# A nanobody against Rof: reading the interface one side chain at a time

The surface of the target that this nanobody covers is a patch of β-strands with the loops that join them, together with a stretch near the N-terminus. It offers tyrosine rings, leucines, a few charged side chains and several backbone groups available for hydrogen bonding. The target is Rof, a transcriptional antiterminator from Pseudomonadota, and the binder is a VHH domain of 123 residues.

Target sequence: MTSTAAQYSPISCEFHDRLEDLATVRRPTQIHYRDADGLLQQRTETITDVYSLGGAEYLTLKTGETLRLDQLLEVDGEKLADY

Starting binder sequence: EVQLLESGGGEVQPGGSLRLSCAASGFTEDVLTDSWYRQAPGKQREWVSVITRKGNINYAESVKGRFTISRDNAKNTLYLQMSSLRAEDTAVYYCVRLAVRNEGGTPTIVKYWGQGTLVTVKP

This is the structural model for those sequences.
């Protein structure tokens, strides 16, 4: 049983803007992220929305899969850590 | 107790139509998405359609143009209108909700599944 994750850590504003651009153009995009079990995942998905709710920020993929933005490691070849 | 309860499944002839409903009850969490998934006998579960918190709608390519997802927020009910049904649409259909659970100020994404409703398109 995994404990509830720590407080949400906002990503950089610049990277957030990049995600919003990707949600606007809606093209298949490679994403790397940590899932709820802490495992690294690599998928090609289309981002359809980016939004804030309850003190955290989320993105939604075309299929409805939703990630908290601080789960992301790399999007569209860009590493979040470089921002 | 939170619950998603599907209804509206049944047997139908090819080319026919069915409307599935999913009544959500007991939820106090903020909703992120409502979705339909299906699982045909012997196959993996597959995504069918989604409607997001902002009202954005998407469909799997295999159902686009034939299925319509909608939501009645006043009734807390999700719908899937299925038309031009084909044998390959035979499956158990599941309602799926993603919500945010706030425990002690820490938001967590939680996924809820209904029990499913069987749709059979007879040959």
């Amino acid at each position: 049983m995994t404990s509830t994750a720590a407080q949400y850590s906002p990503i950089s504003c610049e990277f957030h803007d990049r995600l919003e651009d990707l949600a606007t153009v809606r093209r298949p995009t490679q994403i790397h992220y940590r899932d709820a079990d802490g495992l690294l995942q690599q998928r090609t998905e289309t981002i359809t929305d980016v939004y804030s709710l309850g003190g955290a920020e989320y993105l939604t993929l075309k299929t409805g899969e939703t990630l908290r933005l601080d789960q992301l490691l790399e999007v569209d070849g860009e590493k979040l850590a470089d921002y | 107790e939170v619950q998603l309860l599907e209804s509206g499944g049944g047997e139908v002839q090819p080319g026919g139509s069915l409307r599935l409903s999913c009544a959500a009850s007991g939820f106090t969490e903020d909703v992120l998405t409502d979705s339909w998934y299906r699982q045909a006998p012997g196959k993996q579960r597959e995504w069918v359609s989604v409607i997001t918190r902002k009202g954005n709608i998407n469909y799997a390519e295999s159902v686009k143009g034939r299925f319509t997802i909608s939501r009645d927020n006043a009734k807390n009910t999700l719908y899937l209108q299925m038309s031009s049904l084909r044998a390959e649409d035979t499956a158990v259909y599941y309602c799926v909700r993603l919500a945010v659970r706030n425990e002690g100020g820490t938001p967590t994404i939680v996924k809820y599944w209904g029990q499913g409703t069987l749709v059979t398109v007879k040959p």

Every structure and every effect on binding described here comes from computation, and none has been measured. Residues are numbered sequentially along each chain, without an antibody numbering scheme.

In the starting model, the binder's CDR2 meets Rof's Asp49, Tyr51 and Leu53 and, with framework residue Trp47, covers the Rof segment from Lys62 to Gly64. CDR1 touches Rof's Tyr51, Leu53 and Thr66, while CDR3 lies over Rof's Tyr58 and reaches its N-terminal stretch. Each trial mutates the running best and is compared with it, and only improvements are carried forward.

## CDR2 and the central strands

Trial 1 is Arg53→Asp, and predicted affinity turns out lower. The binder's Arg53 lies against Rof's Tyr51 and Leu53, whereas the aspartate variant cannot be placed on the target with confidence. A long arginine can cover aromatic and aliphatic surfaces, which a short, negatively charged side chain probably does poorly.

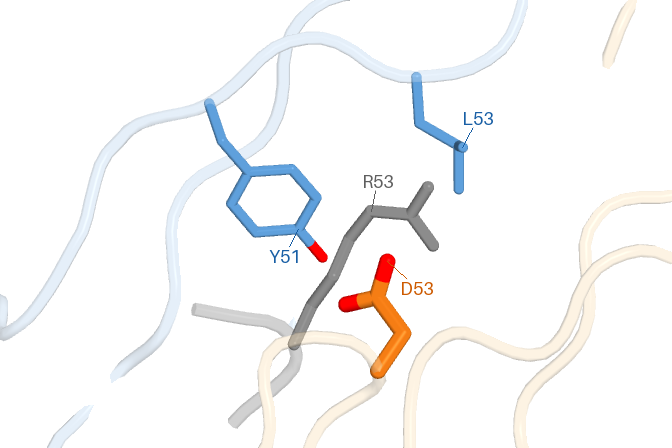
Arg53→Asp beside Rof's Tyr51 and Leu53, with the old side chain in gray, the new one in orange and the target's residues in blue. In every panel, a dashed line is a polar contact in that particular model; the description keeps to bonds found in a majority of the models.

In trial 2, the Lys54→Arg/Leu98→Asn variant is predicted to perform worse than the running best. Binder Lys54 forms a salt bridge with Rof's Asp49, rests against Tyr51 and hydrogen-bonds to the backbone of Rof's Val50. Binder Leu98, in CDR3, only grazes Rof's Gly64 and Thr66. The variant has no reliable bound model, and the cost could come from the bulkier charged group, the loss of a hydrophobic side chain, or both.

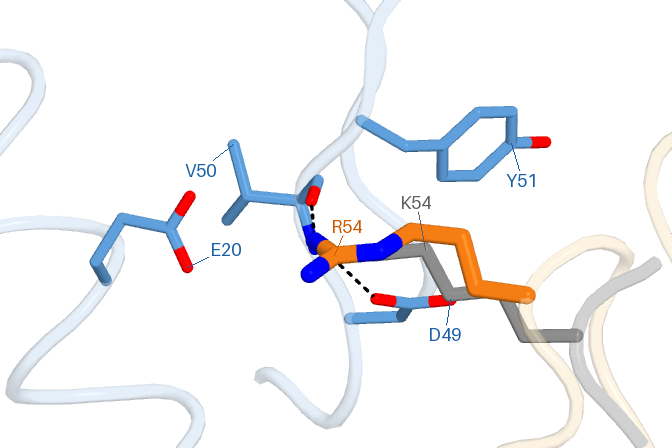
Lys54→Arg near Rof's Glu20, Asp49, Val50 and Tyr51.

By the model's reckoning, the Val50→Ser variant of trial 3 is about as good a binder as the running best. The binder's valine sits against Rof's Thr63 and Gly64, and serine instead hydrogen-bonds to the Thr63 backbone. Elsewhere, binder Thr33 gains a hydrogen bond to Rof's Thr66, and binder Leu98 settles against Rof's Glu65 and Thr66. The gains seem only to balance the lost packing, and valine stays.

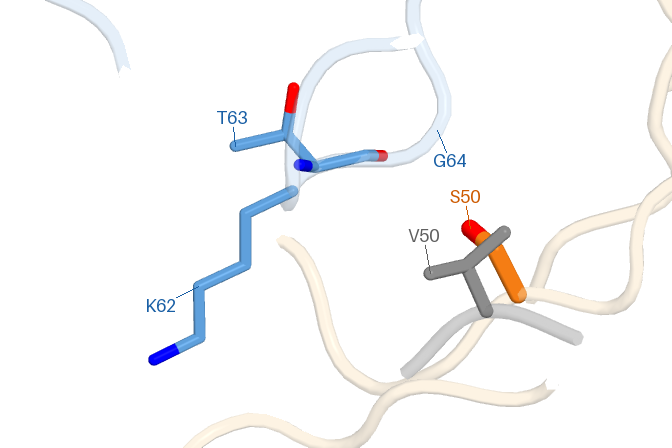
Val50→Ser beside Rof's Lys62, Thr63 and Gly64.

## CDR3 and the surface around Rof's Tyr58

Trial 4 makes the change Thr106→Ile/Pro107→Gln, and the binder's predicted hold on the target becomes tighter. Threonine at 106 touches Rof's Ala5, and the larger isoleucine reaches Gln7 as well. Glutamine at 107 keeps proline's contact with Rof's Ala56 and its backbone hydrogen bond to Arg68, and adds a hydrogen bond to the backbone of Rof's Gly54. Both positions gain a contact, so neither can take the credit alone. The double mutant becomes the running best.

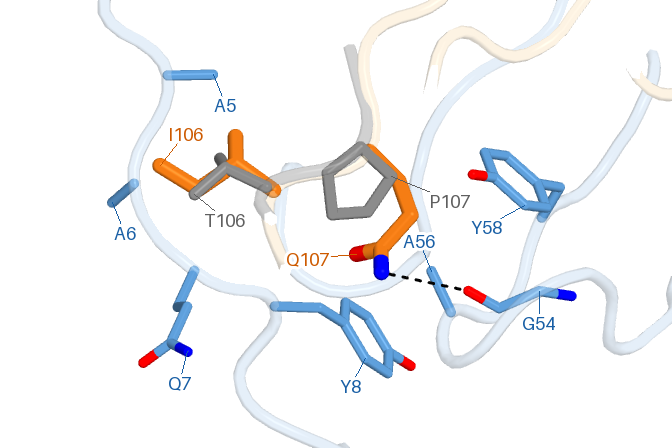
Thr106→Ile/Pro107→Gln with Rof's Ala5 to Tyr8, Gly54, Ala56 and Tyr58.

For trial 5, the model suggests that Asn56→Asp/Val100→Trp leaves affinity far lower than before. Binder Asn56, in CDR2, touches and hydrogen-bonds to Rof's Asp49, while binder Val100 lies against Rof's Leu53 and Tyr58. No dependable arrangement emerges for the variant. Aspartate would put one negative charge beside another, and tryptophan may be too large for the valine's place, but this trial cannot separate the two effects.

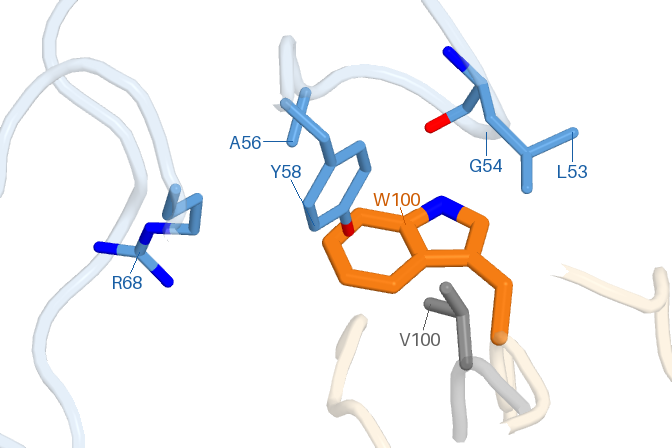
Val100→Trp, laid onto the earlier design's pose, among Rof's Leu53, Gly54, Ala56, Tyr58 and Arg68.

Trial 6 evaluates Gln107→Ser, and the result is expected to be a much looser binder than the running best. Glutamine links the binder to Rof's Gly54, Ala56 and Arg68; with serine, the placement of the binder becomes uncertain. Proline also lacks the bond to Gly54 and still gives a defined complex, so serine may fail to supply either glutamine's reach or proline's packing and rigidity.

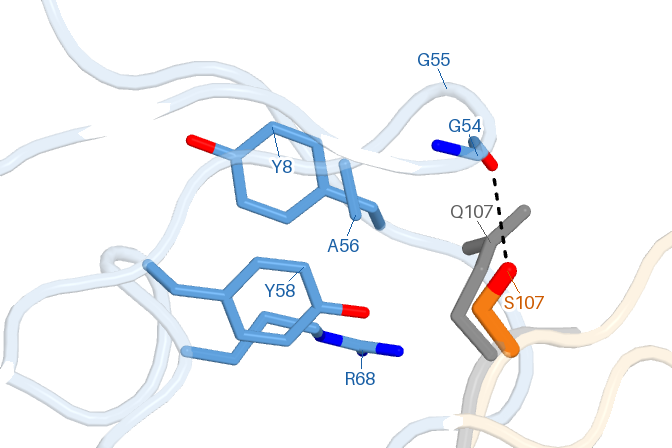
Gln107→Ser near Rof's Gly54, Ala56, Tyr58 and Arg68.

## CDR2 at Rof's Asp49 and Lys62

Following Asn56→Tyr in trial 7, computed affinity turns out far lower. The binder's asparagine hydrogen-bonds to Rof's Asp49, and the tyrosine variant yields no trustworthy complex. Tyrosine can donate a hydrogen bond too, but its hydroxyl sits at the end of a large ring and probably overshoots such a close partner.

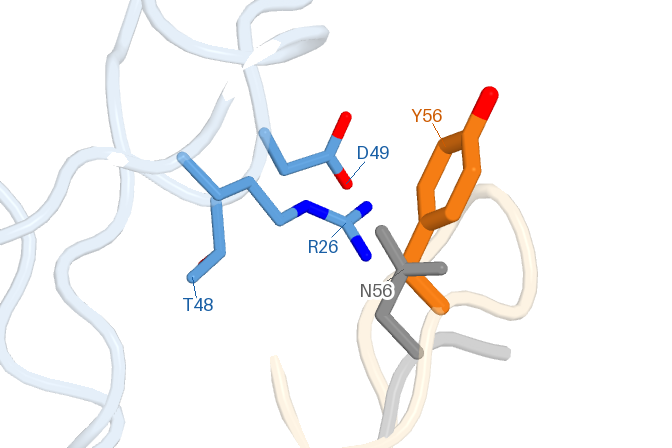
Asn56→Tyr beside Rof's Arg26, Thr48 and Asp49.

In trial 8, the Asn58→Gln variant performs far worse than the running best in the model. Binder Asn58 rests against Rof's Lys62 and hydrogen-bonds to its backbone, and the variant cannot be positioned reliably. Glutamine carries the same amide one methylene farther out, which suggests that this contact depends on length as well as chemistry.

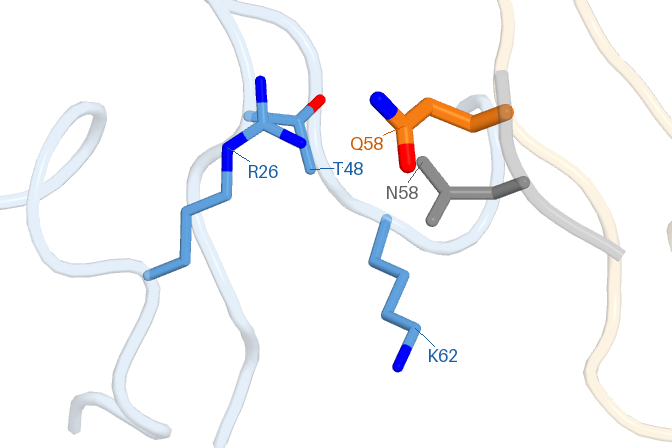
Asn58→Gln beside Rof's Arg26, Thr48 and Lys62.

Trial 9 is Asn56→Ser, which the model reckons a stronger binder than the running best. Serine keeps the hydrogen bond to Rof's Asp49 while giving up asparagine's packing against it. A small, neutral donor may satisfy the carboxylate with less crowding, a reading that also fits the tyrosine variant and the double mutant containing aspartate. Ser56 is carried forward.

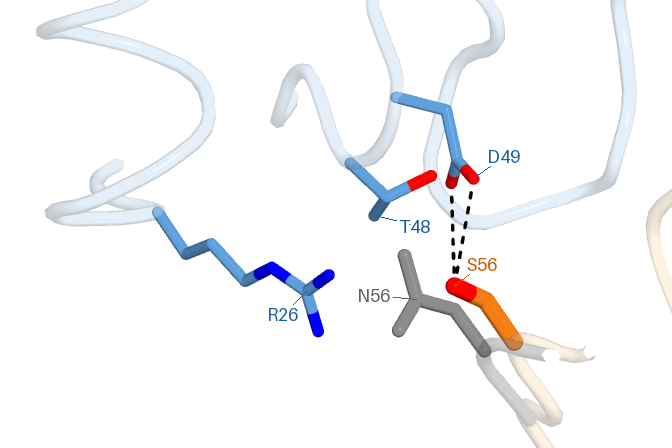
Asn56→Ser beside Rof's Arg26, Thr48 and Asp49.

The change in trial 10 is Lys54→Gln/Val100→Ile, and the modelled hold on the target is much looser. In the running best, binder Lys54 touches Rof's Asp49 and Tyr51, but glutamine keeps only the tyrosine. Binder Thr52 also loses its hydrogen bond and packing with Asp49, and binder Asp30 loses its contact with Rof's Leu53. Isoleucine at 100 meets Rof's Tyr58 as valine does, and binder Gln107 gains a hydrogen bond to that tyrosine. The losses around Asp49 are a plausible cause, although neither mutation is tested alone.

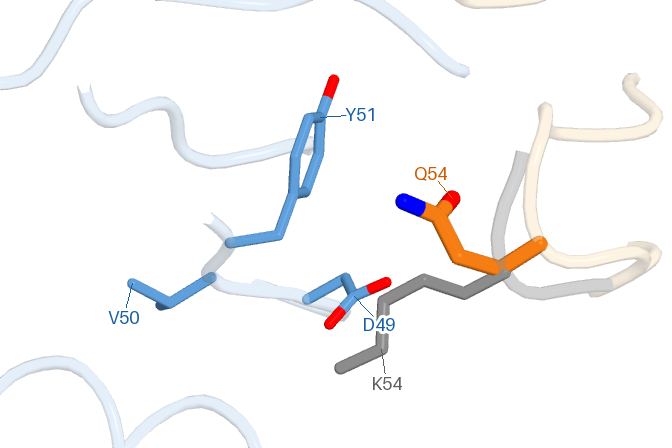
Lys54→Gln beside Rof's Asp49, Val50 and Tyr51.

## Position 107 and the CDR1 contacts

The model suggests that Gln107→Arg, trial 11, leaves affinity for the target far lower. Glutamine's contacts with Rof's Gly54, Ala56 and Arg68 give way to a complex too uncertain to interpret. Arginine is longer and would bring a positive charge near Rof's Arg68. Taken with the serine result, this points to a site suited to a neutral side chain of intermediate size.

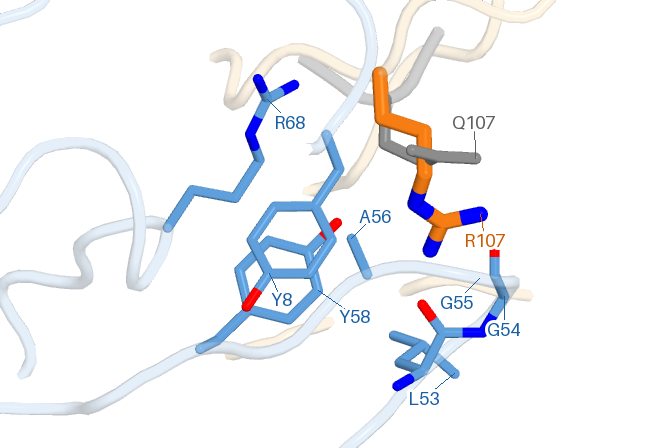
Gln107→Arg, laid onto the earlier design's pose, near Rof's Gly54, Ala56, Tyr58 and Arg68.

Trial 12 examines Thr33→Ala, and the resulting binder is predicted to be much looser than the running best. Binder Thr33 lies against Rof's Gly64, and with alanine no clear binding arrangement is found. Because glycine has no side chain, the binder must supply the bulk for this contact, and alanine may be too small.

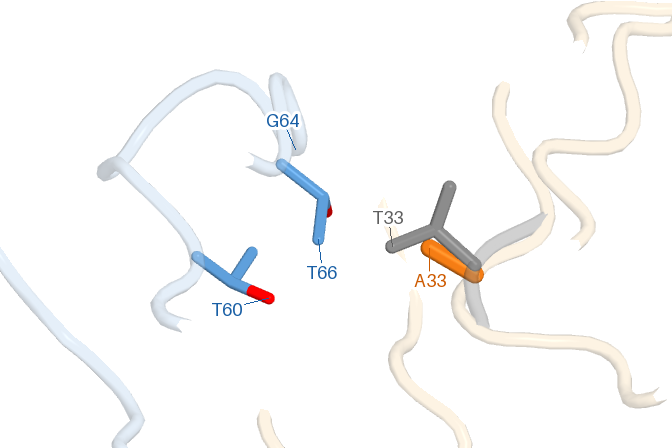
Thr33→Ala, laid onto the earlier design's pose, near Rof's Thr60, Gly64 and Thr66.

After Asp30→Thr in trial 13, predicted affinity turns out higher. The binder's aspartate presses against Rof's Leu53, which threonine only brushes. Elsewhere, binder Lys54 regains its salt bridge with Rof's Asp49, and binder Leu98 meets Rof's Glu65. In exchange, binder Leu32 leaves Rof's Tyr51, and binder Thr52 loses its contacts with Asp49. Removing a charge from beside a leucine may help, as may the salt bridge, but these mixed changes identify no single cause. Thr30 joins the running best.

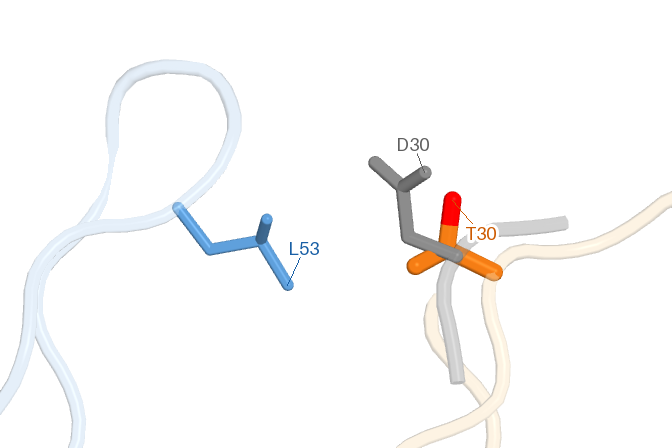
Asp30→Thr beside Rof's Leu53.

## The CDR3 tip and Rof's N-terminal stretch

In trial 14, the Ile106→Arg variant is computed to perform far worse than the running best. Binder Ile106 now lies against Rof's Ala6 and Gln7, whereas arginine makes only glancing contact with Thr4, Ala5 and Gln7. The effect spreads along CDR3: binder Leu98, Val100 and Gln107 lose their packing against Rof's Glu65, Tyr58 and Ala56, respectively, while Gln107 gains a hydrogen bond to Tyr58. A long, charged side chain seems to seat the loop less well.

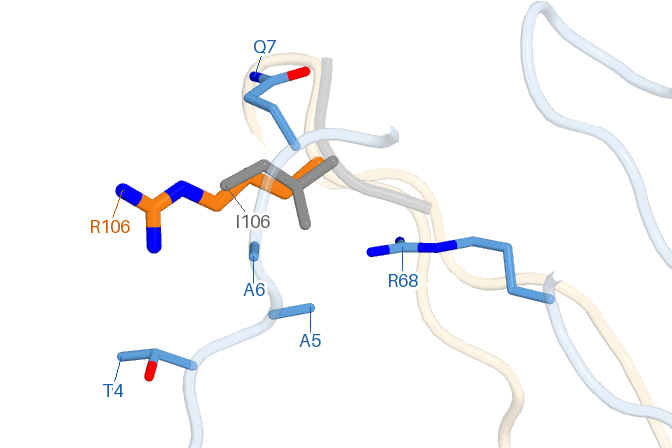
Ile106→Arg with Rof's Thr4 to Gln7 and Arg68.

By the model's reckoning, Ile106→Leu in trial 15 gives a much weaker binder than the running best. Locally little seems amiss, since leucine touches Rof's Ala5 as well as Ala6 and Gln7. Yet binder Val100 again loses Rof's Tyr58, and binder Gln107 again trades its contact with Rof's Ala56 for a hydrogen bond to Tyr58. Hydrophobicity alone is apparently insufficient. The β-branching that isoleucine shares with the original threonine may help shape the loop.

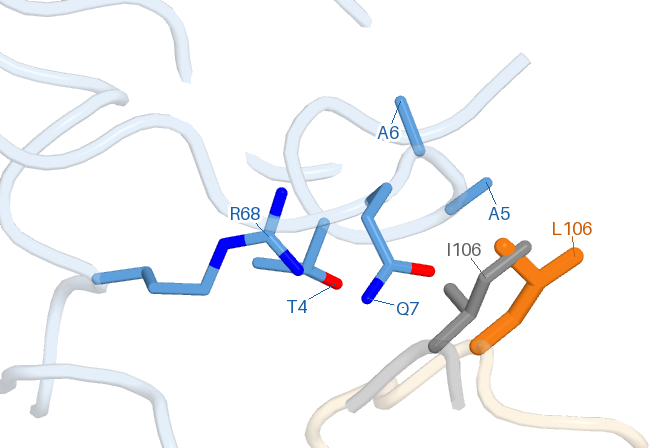
Ile106→Leu with Rof's Thr4 to Gln7 and Arg68.

Trial 16 introduces Gly105→Ile, and the expected hold on the target is much looser. The binder's glycine scarcely reaches Rof's Gln7. Isoleucine makes full contact there, but its neighbour Ile106 loses that same contact, and binder Val100 and Gln107 change partners as in the previous trial. The added side chain appears to gain one contact at the expense of the rest of the loop.

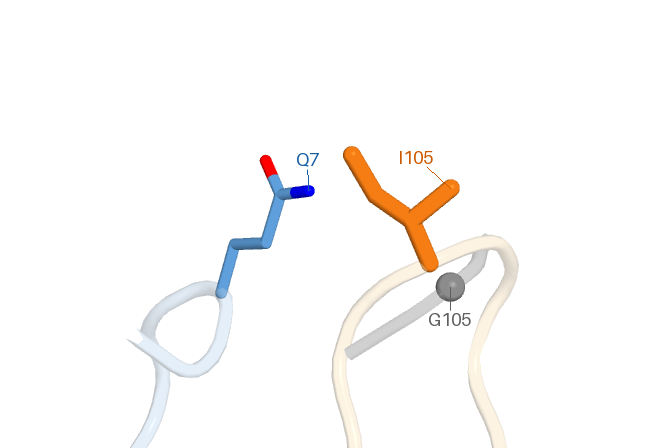
Gly105→Ile beside Rof's Gln7.

## Light contacts at Rof's Thr63 and Gln7

Under evaluation in trial 17 is Ser35→Gln, which gives a much looser predicted binder than the running best. Binder Ser35 only skims Rof's Thr63, and the glutamine variant has no convincing bound model. So slight a contact does not explain the loss, though there may be too little room for a longer side chain.

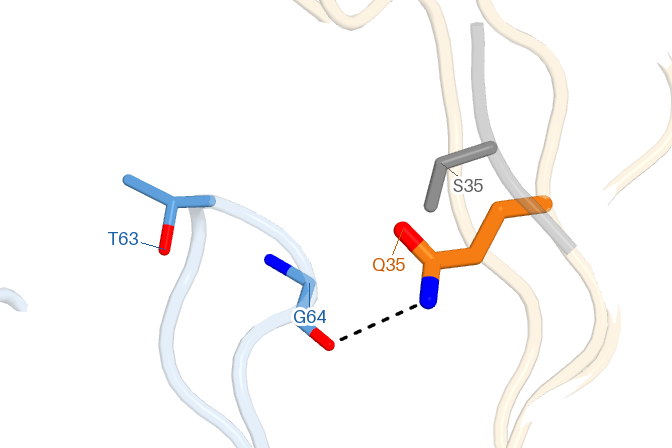
Ser35→Gln near Rof's Thr63 and Gly64.

Trial 18 is Gly105→Leu, and modelled affinity turns out far lower. Leucine lies against Rof's Gln7, which glycine hardly touches, and binder Gln107 gains packing against Rof's Gly54 and a hydrogen bond to Tyr58. Once more, however, binder Val100 loses Rof's Tyr58 and Gln107 loses Rof's Ala56. Two bulky replacements with similar effects suggest that the loop relies on glycine's small size or backbone freedom.

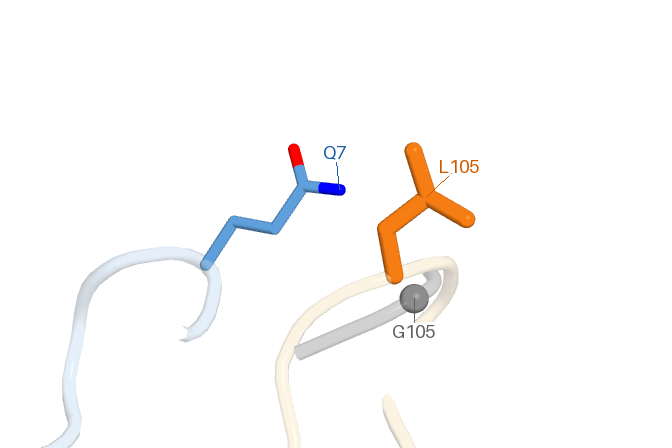
Gly105→Leu beside Rof's Gln7.

## The whole interface

The best design overall is the one from trial 13, which differs from the start by Asp30→Thr/Asn56→Ser/Thr106→Ile/Pro107→Gln. It is predicted to bind far better than the starting design, and its interface is modelled with moderate confidence.

Final binder sequence: EVQLLESGGGEVQPGGSLRLSCAASGFTETVLTDSWYRQAPGKQREWVSVITRKGSINYAESVKGRFTISRDNAKNTLYLQMSSLRAEDTAVYYCVRLAVRNEGGIQTIVKYWGQGTLVTVKP

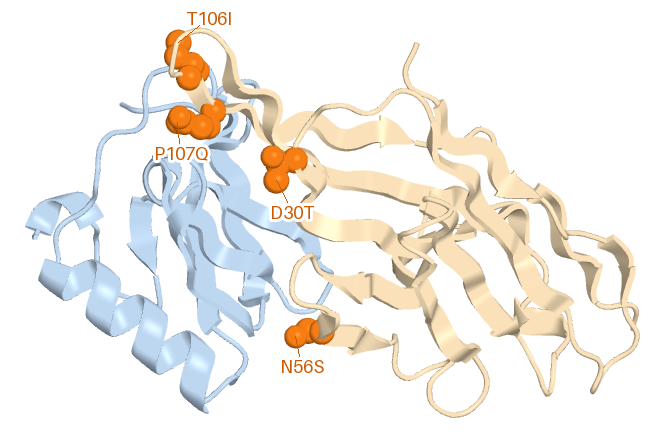
The whole final complex, with Rof in pale blue, the binder in pale orange and the side chains that differ from the start as orange spheres.

In CDR3, the predictions favor glycine at 105, a β-branched hydrophobic isoleucine at 106, and a neutral glutamine at 107 that reaches the backbone of Rof's Gly54 while touching Ala56. The aliphatic Val100 and Ile109 of the binder cover Rof's Tyr58.

In CDR2, they favor a long arginine at 53 across Rof's Tyr51 and Leu53. Rof's Asp49 is best met by a positive lysine at 54, although that position is varied only in double mutants, and by a small hydrogen-bond donor, serine, at 56. Asparagine at 58 has the length to bond to the backbone of Rof's Lys62, a residue that binder Trp47 also covers, and position 50 accepts valine or serine. In CDR1, the preferences are threonine over aspartate at 30, threonine over alanine at 33 and a small serine at 35.

The predictions argue against acidic side chains facing Rof's Leu53 and probably Asp49, against extra bulk at binder positions 35, 56, 58 and 105, and against arginine at 106 or 107. They also warn that similar side chains, such as leucine and isoleucine, need not be interchangeable, and that a new contact need not be a gain: the hydrogen bond from binder Gln107 to Rof's Tyr58 appears only in variants predicted to bind much more weakly. On this surface, the favored side chain is one that fits its own site while leaving CDR3 seated against Rof's Ala56 and Tyr58.